Point mutations in a minibinder against N-(5'-phosphoribosyl)anthranilate isomerase

The target is N-(5'-phosphoribosyl)anthranilate isomerase from unclassified Gammaproteobacteria: MAKGNRRTRVKFCGITRSEDAEVASQLGVDAVGFVFYSRSPRAISAEVAAKVSKCLSPFVTKVGLFVNADPKVVRATLKRCKLDLLQFHGDETEGYCQQFDVPYTKAIRHQSQSATLAEIGSFGSSLGVLLDTYEAGRYGGTGQAFDWDDIPKFNHPLILAGGLTPDNVASAIRQVAPMAVDVSGGVEKAPGEKDFDKMVRFLEAVKSADNDLAKVD

The starting design is an 88-residue minibinder: SLRKRFRKGLAEAHKAPRFMLEKVREFDDDDLRALLRQNLQSYVQMKALKEEVERRGDDEDDDEIDREFQSLYRQFKRVLKTFRRKVQ

The site is mostly helical and joins two stretches of the target, R17 to L27 and F196 to K207. The target's V23, L27, F196 and V200 offer nonpolar surface, accompanied by charged residues such as E19, E22, D197, E204 and K207. The binder meets this site with its first two helices.

All structures here are computational predictions, and each outcome is calculated from the modelled interface rather than measured. Every round mutates the best design so far, called the reference.

Round 1. P17W is predicted to be a large loss for binding. The proline, in the binder's first helix, rests against the target's F196, whereas the tryptophan variant cannot be placed reliably on the target. The indole ring is probably too bulky for this position. The starting design remains the reference.

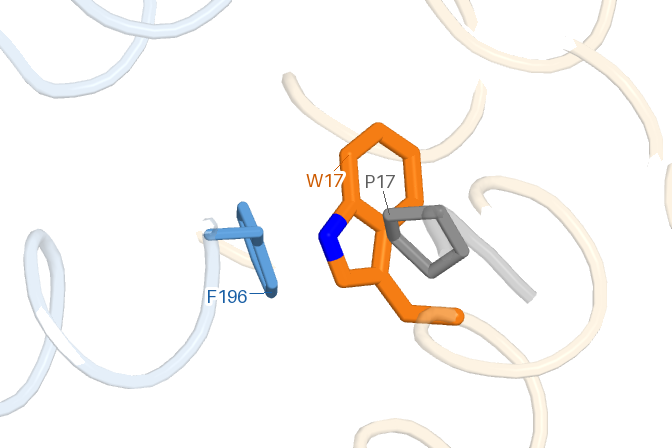
P17W beside the target's F196, with the old side chain in gray, the new one in orange and the target in blue. Each close-up shows one of several predicted models, with close polar atoms joined by dashes; some don't hold up in repeat predictions, and the text doesn't count them.

Round 2. The binder is altered by K47M, and its predicted grip on the target tightens. The lysine, in the second helix, forms a salt bridge with the target's E204, while methionine lies against the target's V200 instead. Covering nonpolar surface plausibly returns more than an ion pair that must compete with water. K47M is carried forward in the new reference.

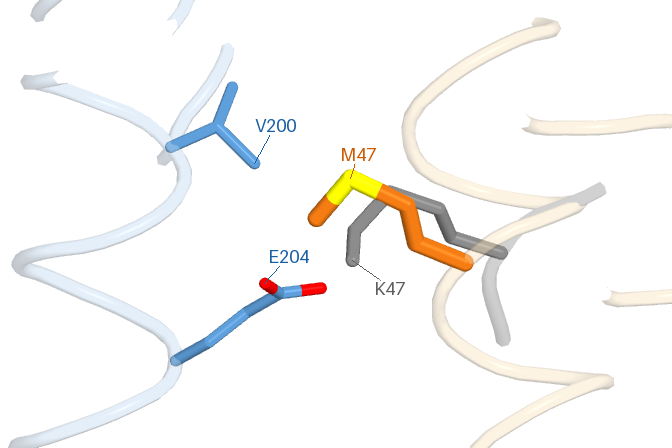
K47M with the target's V200 and E204.

Round 3. With E51Q in place, computed binding stays about level. The glutamate, one turn further along the second helix, contacts and forms a salt bridge with the target's K207. Glutamine only grazes the target's E204 and K207, which suggests that the bridge contributes little. The mutation is not kept.

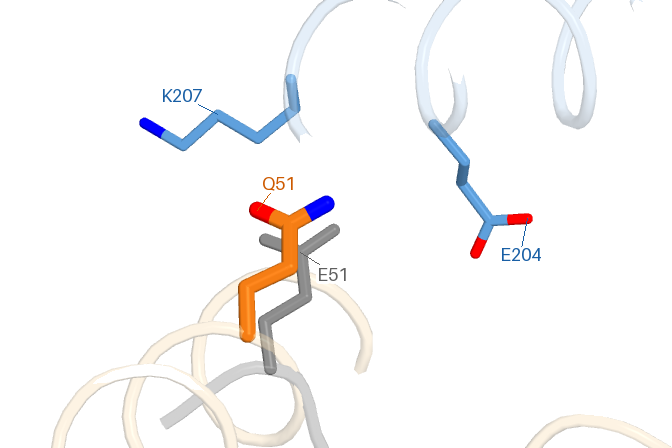
E51Q with the target's E204 and K207.

Round 4. Predicted affinity for R37P shows a steep decline from the reference. The arginine, in the second helix, lies against the target's E22 and pairs with its charge, and the variant has no dependable binding pose. Proline removes that charge and can strain a helix, either of which may matter in this particular design. The reference stands.

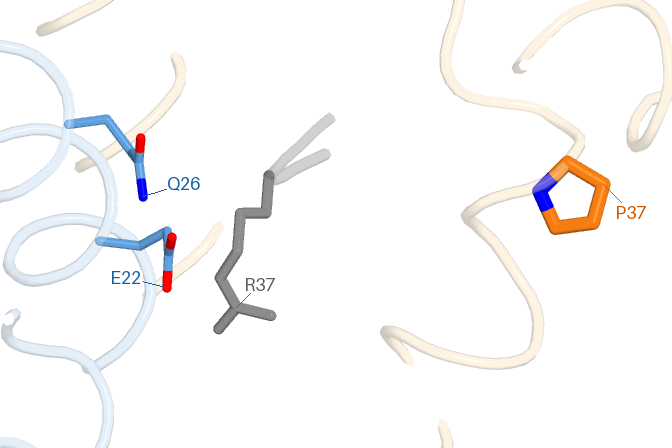
R37P laid onto the earlier design's pose, with the target's E22 and Q26.

Round 5. By the model's account, H14I is a loss for binding. The histidine, in the first helix, touches the target's F196, D197 and V200 and hydrogen-bonds to D197, while isoleucine reaches only F196. Elsewhere, the binder's R18 loses a salt bridge to the target's D195, and the binder's V44 loses contact with the target's L27. This thinner interface may explain the result, and the histidine stays.

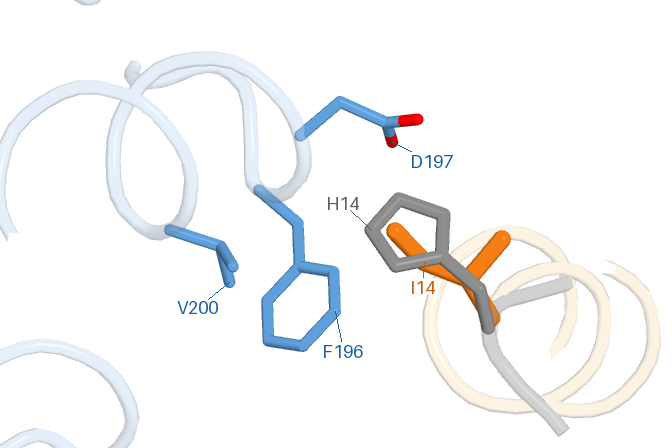
H14I with the target's F196, D197 and V200.

Round 6. Altering the binder by Y43M loosens its predicted grip greatly. Both side chains reach the target's F196 from the second helix, but the methionine variant binds in a different pose. The contact alone does not explain the loss, although an aromatic ring may hold the binder's orientation better than a flexible chain does. The tyrosine is retained.

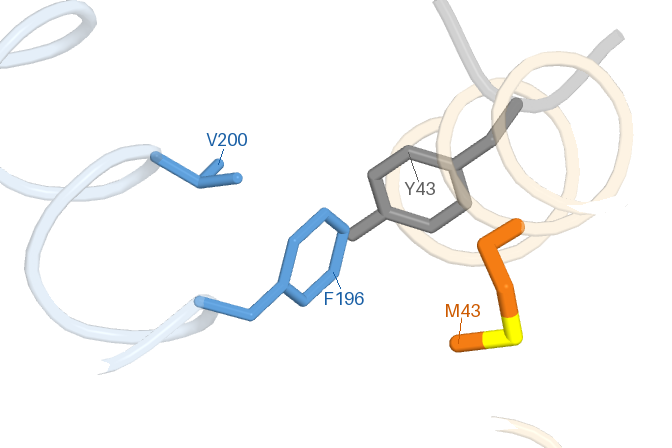
Y43M with the target's F196 and V200.

Round 7. With L40F in place, modelled binding falls sharply. From the second helix, the leucine touches the target's E22, V23, Q26 and F196, spanning both stretches of the site. Phenylalanine yields no trustworthy complex, presumably because its larger, rigid ring fits poorly among so many neighbours. The reference is unchanged.

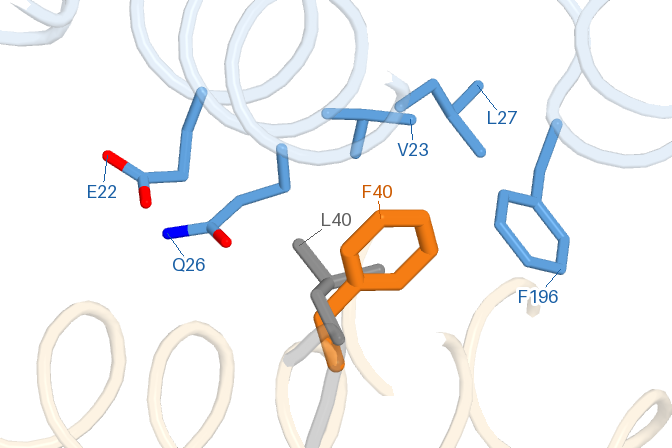
L40F with the target's E22, V23, Q26, L27 and F196.

Round 8. For R25Q, expected affinity lies far below that of the reference. The arginine, in the first helix, rests on the target's E19 and forms a salt bridge with it, despite the like charge of the target's R17 nearby. With glutamine, the binder's placement becomes uncertain. Arginine's reach, its charge or both appear to matter, and it is kept.

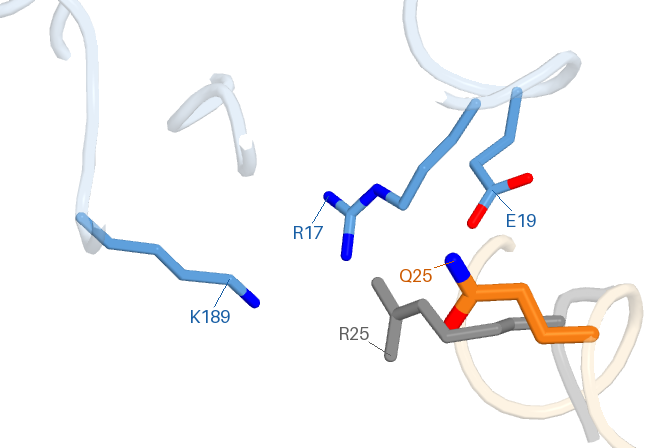
R25Q laid onto the earlier design's pose, with the target's R17, E19 and K189.

Round 9. R18M is, as predicted here, of little consequence for binding. The arginine, in the first helix, forms salt bridges with the target's D195 and D197, which methionine exchanges for contact with the target's F196. Either the exchange is even or neither interaction counts for much. The mutation is set aside.

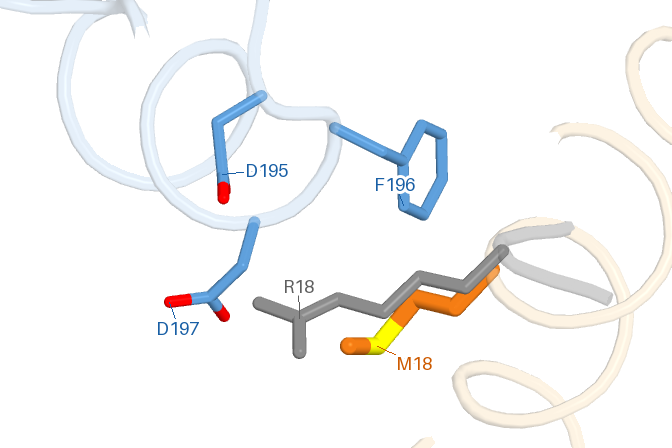
R18M with the target's D195, F196 and D197.

Round 10. The binder is altered by R18H, which leaves its computed grip much as it was. In place of the arginine's salt bridges, histidine touches the target's F196 and hydrogen-bonds to its D197. The binder's Q41 also gains a hydrogen bond to the target's Q26. These new contacts bring no evident net benefit, so the reference stands.

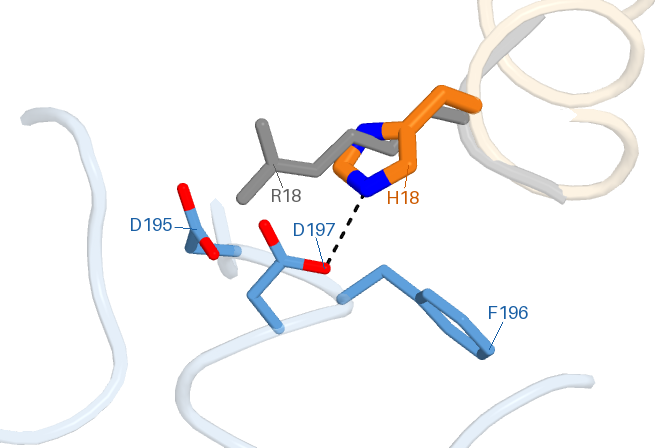
R18H with the target's D195, F196 and D197.

Round 11. With E51W in place, predicted binding drops steeply. Where glutamate pairs with the target's K207, tryptophan leaves the binder without a credible pose. Since glutamine gives up the same salt bridge harmlessly, the likelier cause is the large hydrophobic ring beside charged target residues. The glutamate stays.

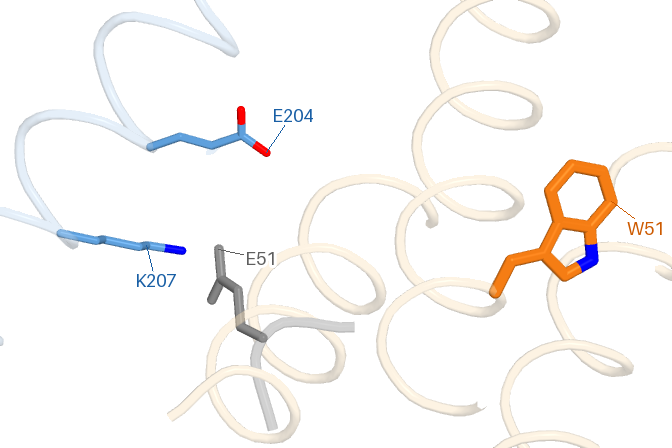
E51W laid onto the earlier design's pose, with the target's E204 and K207.

Round 12. Modelled affinity for R18K shows no real departure from the reference. Lysine keeps the positive charge, yet loses the bridges to the target's D195 and D197 and makes no lasting contact of its own. The hydrogen bond from the binder's Q41 to the target's Q26 appears again. Taken together, the substitutions suggest that position 18 is permissive, and none is adopted.

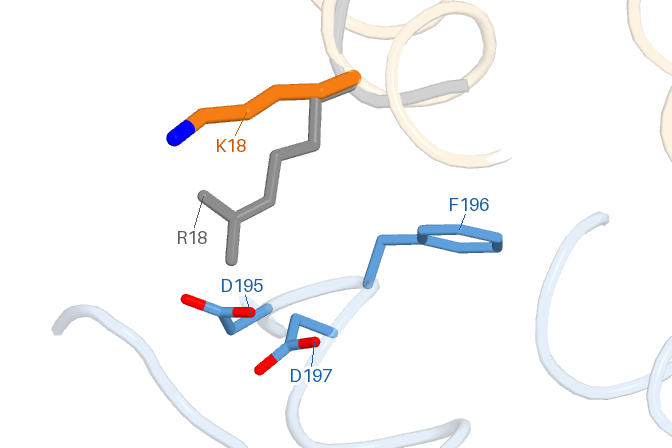
R18K with the target's D195, F196 and D197.

Round 13. P17I emerges as a predicted gain for binding. Isoleucine, like proline, sits against the target's F196. Meanwhile the binder's H14 loses its hydrogen bond to the target's D197 and its contact with V200, and the binder's R18 loses its bridge to the target's D195, so the contacts do not explain the gain. Isoleucine may fit F196 better or steady the first helix, without tryptophan's bulk. P17I joins K47M in the new reference.

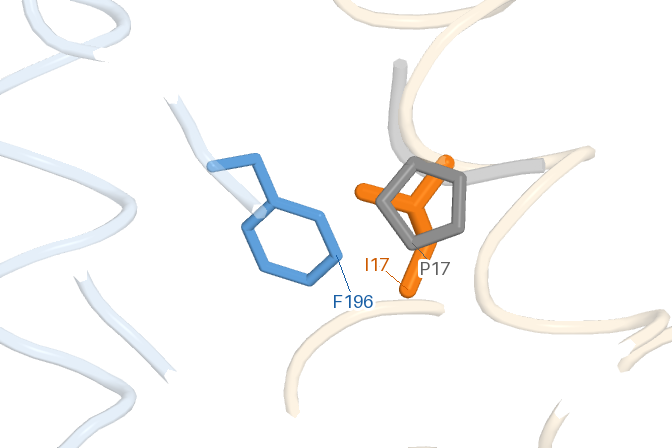
P17I with the target's F196.

Round 14. Altering the binder by H14W loosens its modelled grip. Tryptophan touches the target's F196 and D197 just as histidine does, and the binder's loop residue D28 gains a salt bridge with the target's K51. These contacts give no clear cause. Because isoleucine also fares worse here, a compact polar ring may suit the position, and the histidine is kept.

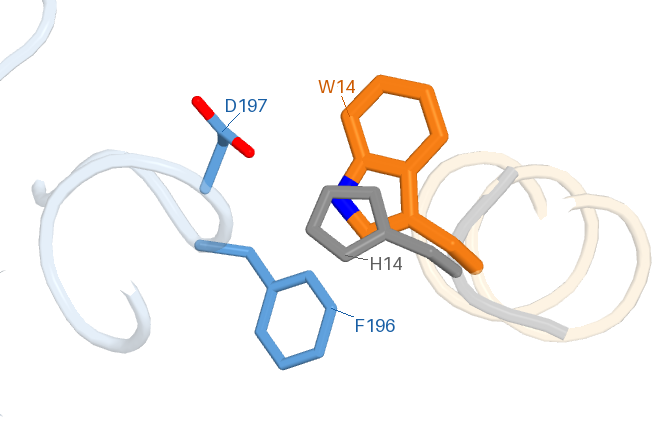
H14W with the target's F196 and D197.

Round 15. With R37P in place, now alongside P17I, predicted binding stays roughly level. Proline still touches the target's E22, but the salt bridge is gone. The binder's R18 and V24 gain contacts with the target's F196 and E19 respectively, and the binder's R25 gains a bridge to the target's D20, while the binder's Q41 leaves the target's Q26. These shifts may compensate, and the contrast with round 4 suggests that P17I makes the design more tolerant. The mutation is not carried forward.

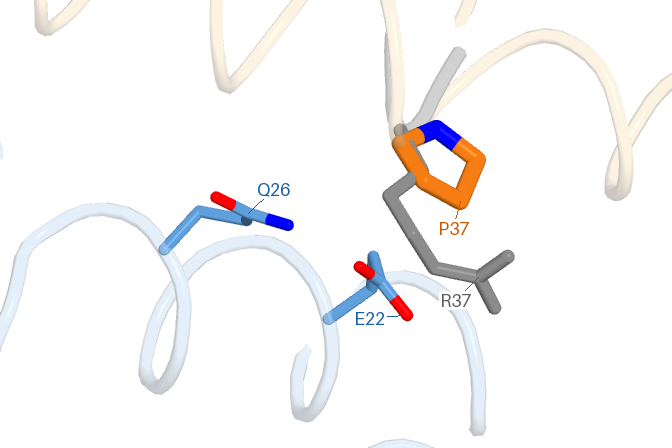
R37P with the target's E22 and Q26.

The best design carries P17I and K47M. Its interface is modelled with confidence, and it is predicted to bind far better than the starting design: SLRKRFRKGLAEAHKAIRFMLEKVREFDDDDLRALLRQNLQSYVQMMALKEEVERRGDDEDDDEIDREFQSLYRQFKRVLKTFRRKVQ

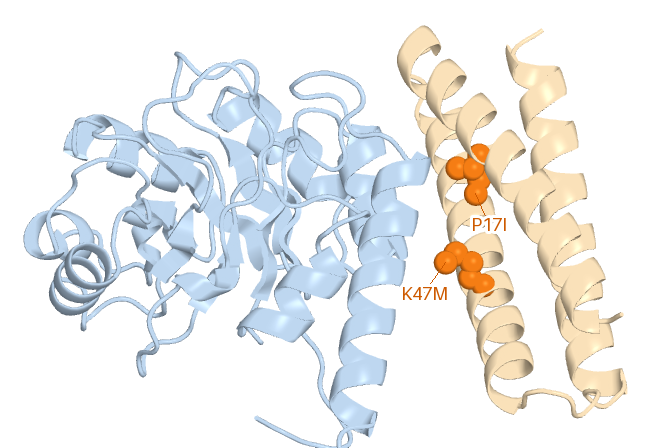
The final complex, with the target in pale blue, the binder in pale orange and the side chains changed by P17I and K47M as orange spheres.

The predictions favor a binder that surrounds the target's F196 and the neighbouring nonpolar surface with side chains of the right size. On the binder, this means isoleucine at 17, leucine at 40, tyrosine at 43 and methionine at 47, the last reaching the target's V200. The binder's L21 and V44 add further packing, though neither is tested. Among polar residues, the predictions favor histidine at 14, beside the target's D197, and arginine at 25, against the target's E19. Arginine is also the safer choice at 37, facing the target's E22, since proline is tolerated there only alongside P17I.

The salt bridges from binder positions 18, 47 and 51 appear dispensable. The changes to avoid, on these predictions, are bulky aromatics at 14, 17, 40 and 51, isoleucine at 14, glutamine at 25 and methionine in place of the ring at 43.